# Substitutions in a helical minibinder for 6-carboxy-5,6,7,8-tetrahydropterin synthase

This site on 6-carboxy-5,6,7,8-tetrahydropterin synthase from Betaproteobacteria sets phenylalanine and leucine side chains among loops bearing histidine, arginine and glycine. A binder has to cover nonpolar surface while leaving the neighbouring polar groups either paired or open to water.

Target sequence: MTITRKLEFDAGHRIPDHRSQCRNLHGHRYVLEITLQGDLVETEGAPDRGMVMDFADVKSLANQYLVDLWDHAFLVFEGDTQVRGFLETLPGHKTVVIDRIPTVENLAAIAFNILAEVYDAHYGVNLRLHKVRLYETPNCWAEVVRD

Starting minibinder, 94 residues: GEEEELKRLVKEFGEAMDELKEIVKDPDDYDKKAAKKQLKKIVKIFEKIMKIFGLLEDFEDEEDKKGFMAMLIDNMLRFKGVDFNGAYELIKQL

The predicted pose of the binder on its target:
């Protein structure tokens, strides 16, 4: 059985100086789809055995460890000194420095790694992160599936 | 030189945002024309700072540039406690 949760956040990013010639300063409304996999059958004879999973915890953990940190932030590659220098001069902005180029593929992988660790710690083997899909636009997304 | 101009522009940018905060401190009753004029000023200062860093040419067109500025300026206004719900859309239209 799987359950899926959608979350949204607004973030800016830059893909520094590759073949697209510095044209990649953008802001996006990202959509994060989190799919967890597990079993529902827990307590025999319990009157409330229909759905035991707390969907609020799935969302609150994703917000706490990922979405609230990236929301309204500029996601910048640590080696992008031009944009980091610019951002450092601005008063009262939110910057998240990332050790990889912030492509949607890399952001999806980072999100998967963070949330897999968080959900493994919270749920153990009972409910595990199966998939992350991160939409940069409605027509452009990257997906990471647990093997 | 350019370092001194950058320091001046960053100070002006912060002061311009503080002034907008005062103009829109009552979100239900404020001078909308003055707020729009102040936001135009904020955008112009932001563009000058971007120019110093060589970032004005990093956009495909004016709509991409305005979208980027709208996102960053709106975020900075929110961080400073400026409650101005129309800022993002106004910046994109300027």

All structures and effects described here come from computation, and none has been measured in an experiment. Substitutions always refer to the binder.

## Mutant 1: F53I

F53I, in helix 2, is expected to reduce affinity sharply relative to the start. F53 lies against target G85, F86 and T89, and its backbone hydrogen-bonds to target Q82. The mutant cannot be placed on the target with confidence, so its contacts are unknown. A shorter, branched side chain may be unable to replace the flat ring against this target helix.

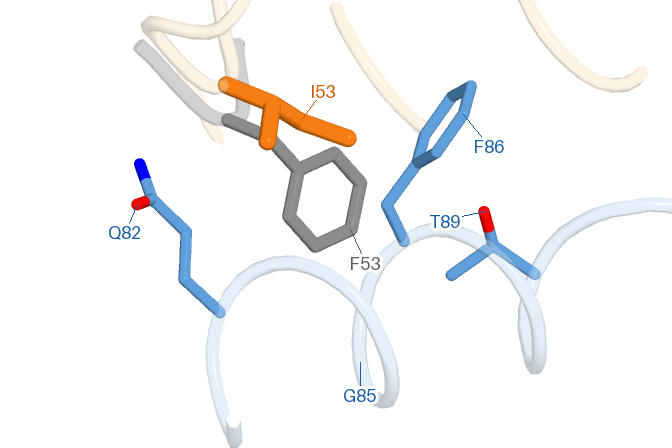
F53I beside target Q82, G85, F86 and T89, with the old side chain gray, the new one orange and target residues blue. Each close-up shows one of several predicted models, with close polar atoms joined by dashes; only those that persist from model to model count as bonds in the text.

## Mutant 2: F79Q

F79Q, in helix 3, leaves predicted affinity about the same. Both side chains rest on target G92, suggesting that the ring contributes little in this arrangement. The starting design remains the running best.

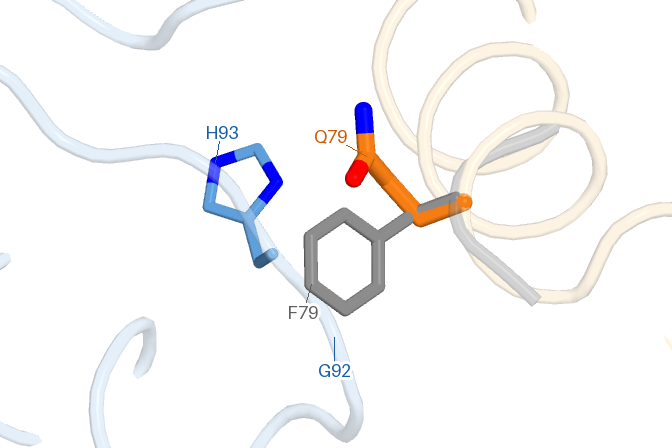
F79Q near target G92 and H93.

## Mutant 3: R78Y

With R78Y in helix 3, the modelled interaction gets stronger. Tyrosine keeps arginine's contact with target H72 but gives up its hydrogen bond. Meanwhile, binder F79 moves from target G92 to H72 and K94. An aromatic partner may suit the histidine ring, or the neighbour's shift may help. This mutant becomes the running best.

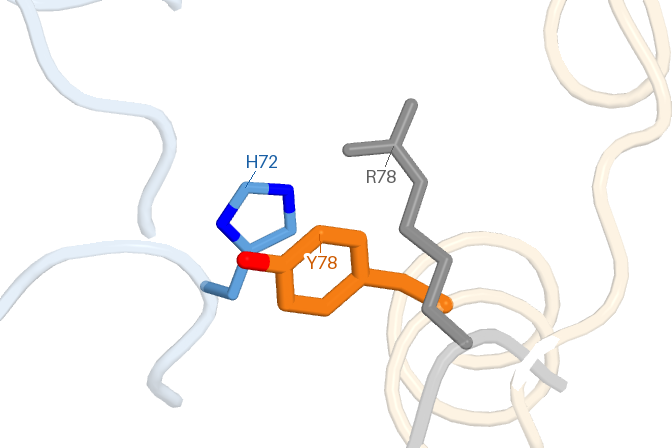
R78Y beside target H72.

## Mutant 4: L72I and F79Q

Together, L72I and F79Q in helix 3 give a large predicted gain. L72 sits against target F74 and L87, whereas I72 lightly brushes a wider patch that also includes F86, L90 and H93. Q79 keeps the contact with target K94 and replaces ring packing on target H72 with a hydrogen bond to its backbone, a bond that binder N75 loses. In helix 1, binder V10 now reaches target T89 and P91.

F79Q alone makes little difference in the starting design, but Y78 is now present, so neither substitution can take sole credit. Both carry forward.

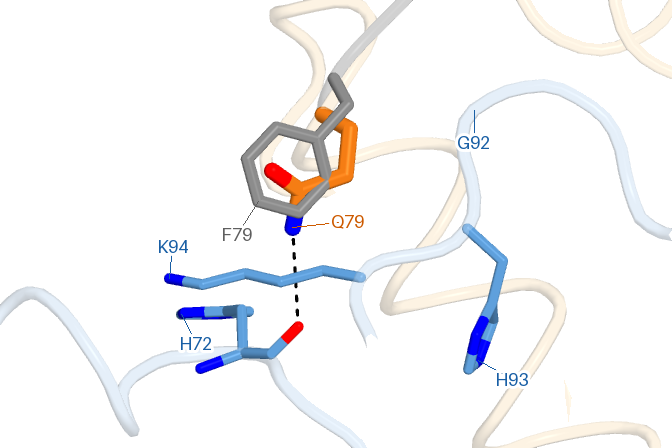
F79Q with target H72, G92, H93 and K94.

## Mutant 5: N75S

N75S, also in helix 3, is expected to reduce affinity. Asparagine's packing against target H72 gives way to a serine hydrogen bond with that residue's backbone, and binder V10 loses target P91. The new bond may not repay the lost packing. N75 stays.

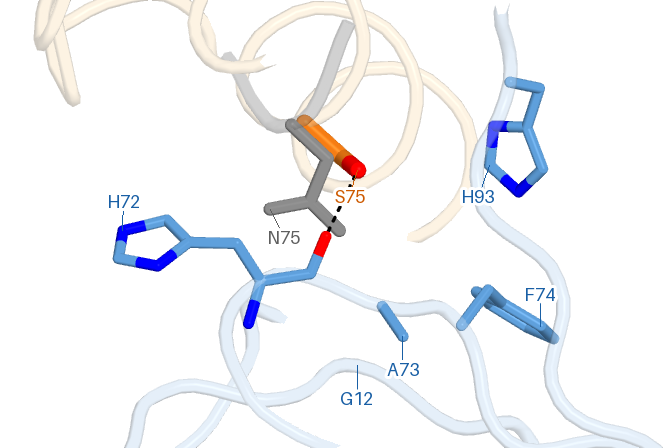
N75S among target G12, H72, A73, F74 and H93.

## Mutant 6: N75W and Q79Y

Pairing N75W with Q79Y makes no clear difference to predicted affinity. W75 spreads beyond target H72 to D10, A11, G12 and A73. Y79 trades the bond to the target H72 backbone for bonds to the D71 backbone and K94. However, binder M71 loses target G12 and binder M76 loses target H93, which may offset the added contact. Neither substitution is kept.

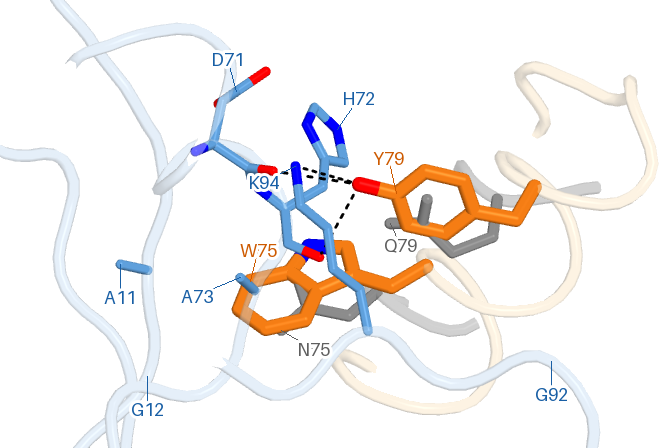
N75W and Q79Y with target A11, G12, D71, H72, A73, G92 and K94.

## Mutant 7: M76Y

A predicted loss follows M76Y in helix 3. Methionine lies along target L90, P91 and H93, while tyrosine meets P91 and G92. A flexible chain probably follows this loop more closely than a rigid ring can. The running best keeps M76.

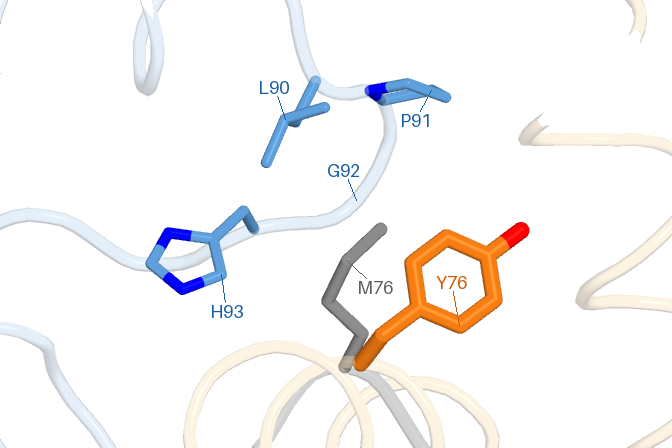
M76Y against target L90, P91, G92 and H93.

## Mutant 8: F46L and M71I

The combination of F46L and M71I is expected to enhance affinity. In helix 2, L46 retains the contact with target F86 and adds L90. In helix 3, I71 retains target G27 and F74 and exchanges G12 for H26. Target H26 also gains a hydrogen bond from binder D64 and packing from binder F68. Closer engagement of that histidine may explain the result, though the two substitutions cannot be separated. Both enter the running best.

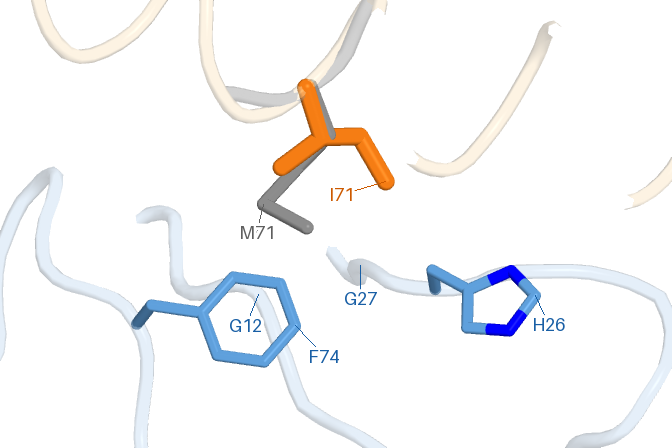
M71I with target G12, H26, G27 and F74.

## Mutant 9: L46M and Y78N

The modelled interaction holds steady with L46M and Y78N. M46 only grazes target F86 and loses L90, while N78 rests on target H72 as tyrosine does. The thinner packing has no evident cost, which the contacts do not explain. The pair is set aside.

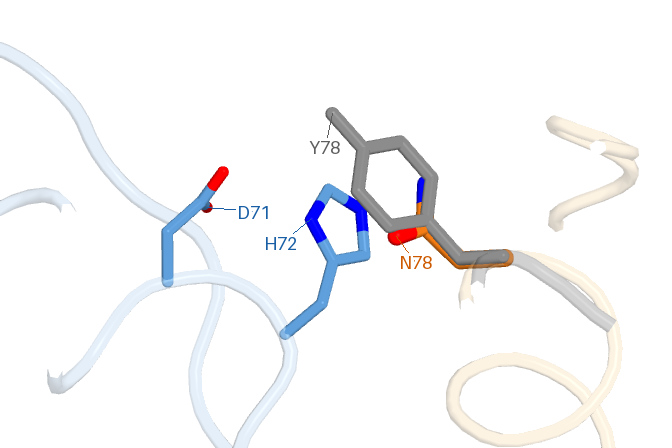
Y78N near target D71 and H72.

## Mutant 10: E60Y and D64E

E60Y with D64E yields neither a predicted gain nor a loss. In the loop before helix 3, E60's salt bridge to target R23 is replaced by a tyrosine hydrogen bond and packing with target Q21. Within helix 3, the longer E64 leaves target H26 for N24. The new contacts may balance the old, and the running best stands.

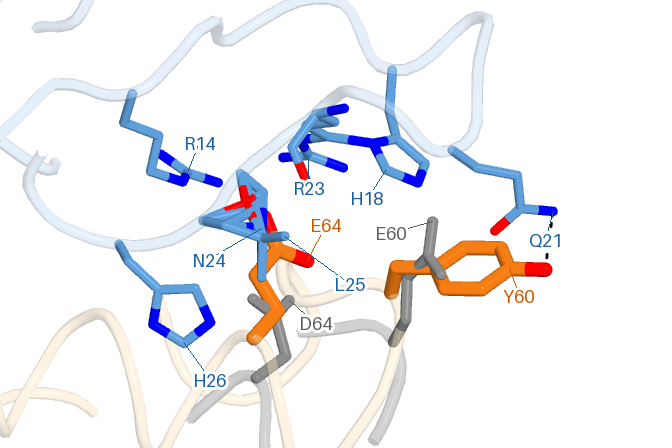
E60Y and D64E with target R14, H18, Q21, R23, N24, L25 and H26.

## Mutant 11: D64E

On its own, D64E is expected to leave affinity much as it is. The hydrogen bond to target H26 disappears, and E64 lies against target L25. Binder Y88 takes over from binder F68 against target H26. The aspartate's bond therefore appears dispensable here, but the substitution is not carried forward.

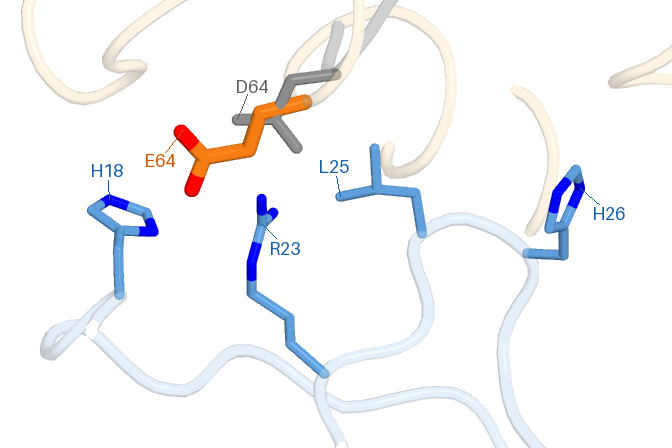
D64E near target H18, R23, L25 and H26.

## Mutant 12: D64T and I72L

When D64T and I72L are combined, the modelled interaction gets weaker. T64 loses the bond to target H26 and just skims L25. In the running best, I72 touches target F74, F86 and L87, whereas leucine touches F86 and L90. Since D64E loses the same bond without penalty, suspicion falls on position 72, though threonine could carry its own cost. Both are dropped.

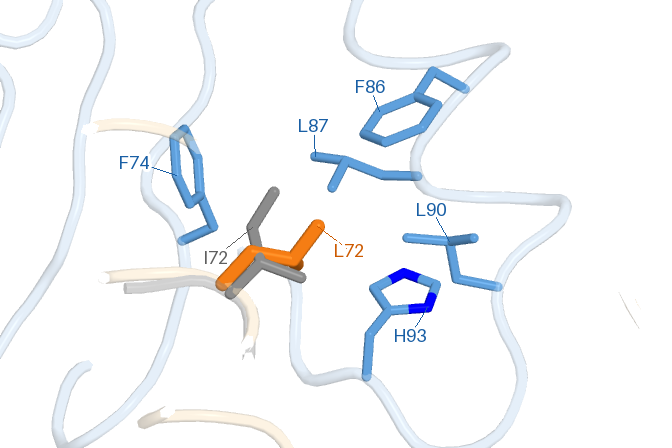
I72L among target F74, F86, L87, L90 and H93.

## Mutant 13: E60I

Predicted affinity is essentially unchanged by E60I. Nonpolar contact with target R23 replaces the salt bridge, suggesting that this charge pair adds little, perhaps because water competes for it. E60 stays.

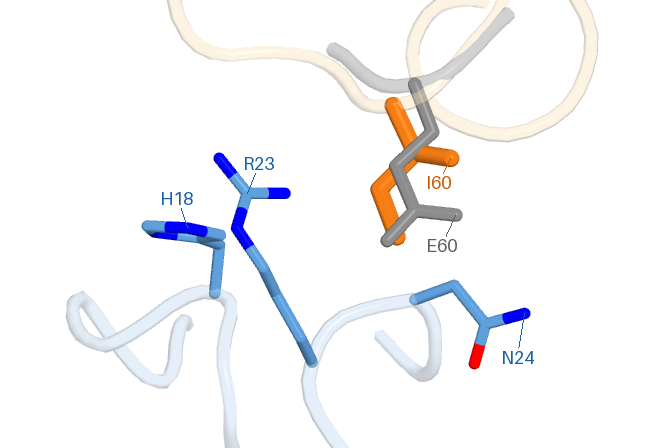
E60I beside target H18, R23 and N24.

## Mutant 14: N75Q and Y78H

N75Q and Y78H together are predicted to be neutral. Q75 extends beyond target H72 to A73 and F74, hydrogen-bonding to the A73 backbone and H93. H78 stays on target H72. Possibly offsetting the new bonds, binder Q79 loses its bond to the target H72 backbone and binder F13 loses target P91. The running best is unchanged.

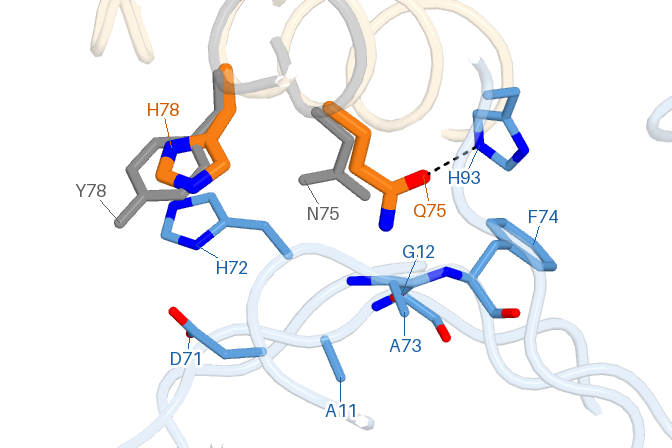
N75Q and Y78H with target A11, G12, D71, H72, A73, F74 and H93.

## Mutant 15: L46Q

L46Q leaves the modelled interaction about as strong as before. Leucine's packing against target F86 and L90 dwindles to a glancing contact with F86, and binder V10 and F13 both lose target P91. The contacts do not account for this tolerance. L46 is retained.

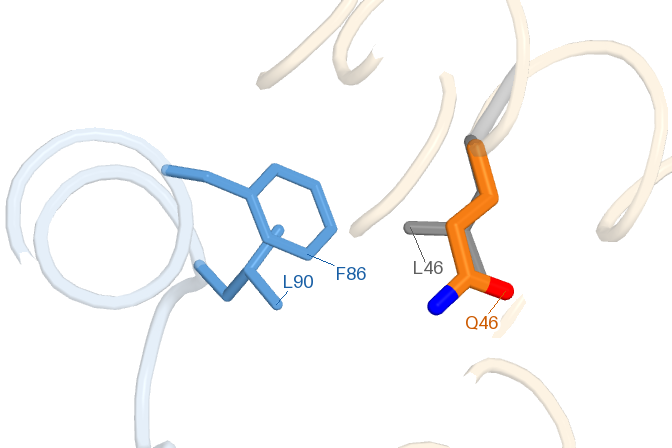
L46Q near target F86 and L90.

## Combined substitutions: F46L, M71I, L72I, R78Y and F79Q

Mutant 8 is the overall best, with a large predicted gain over the start and a confidently modelled interface.

Final sequence: GEEEELKRLVKEFGEAMDELKEIVKDPDDYDKKAAKKQLKKIVKILEKIMKIFGLLEDFEDEEDKKGFMAIIIDNMLYQKGVDFNGAYELIKQL

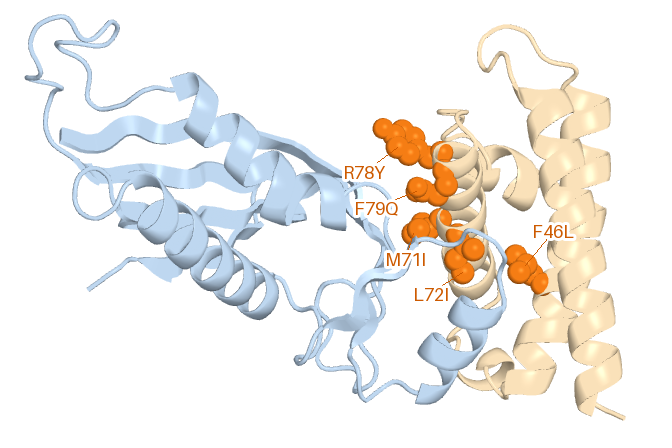
The whole final complex, with the target pale blue, the binder pale orange and side chains that differ from the start as orange spheres.

## What this target wants from a binder

The predictions favor a closely fitted nonpolar face over target F74, F86, L87 and L90. Binder F53 supplies a flat ring against the target helix, and M76 a flexible chain along L90 and H93. The untested F68 bridges target F74 and F86. Isoleucines at binder positions 71 and 72 belong to the favored combinations, although neither is tested alone.

Around target H72, the predictions favor an uncharged side chain over arginine at binder position 78, with tyrosine, asparagine and histidine all appearing in comparable designs. Position 79 suits a hydrogen-bonding residue that also reaches target K94, and position 75 appears to need at least asparagine's bulk. Binder positions 46 and 60 tolerate varied chemistry, and 64 accepts either acid.

The substitutions to avoid, on these predictions, are F53I above all, then N75S, M76Y and the pairing of D64T with I72L. Extra hydrogen bonds or broader contact do not by themselves bring a predicted gain.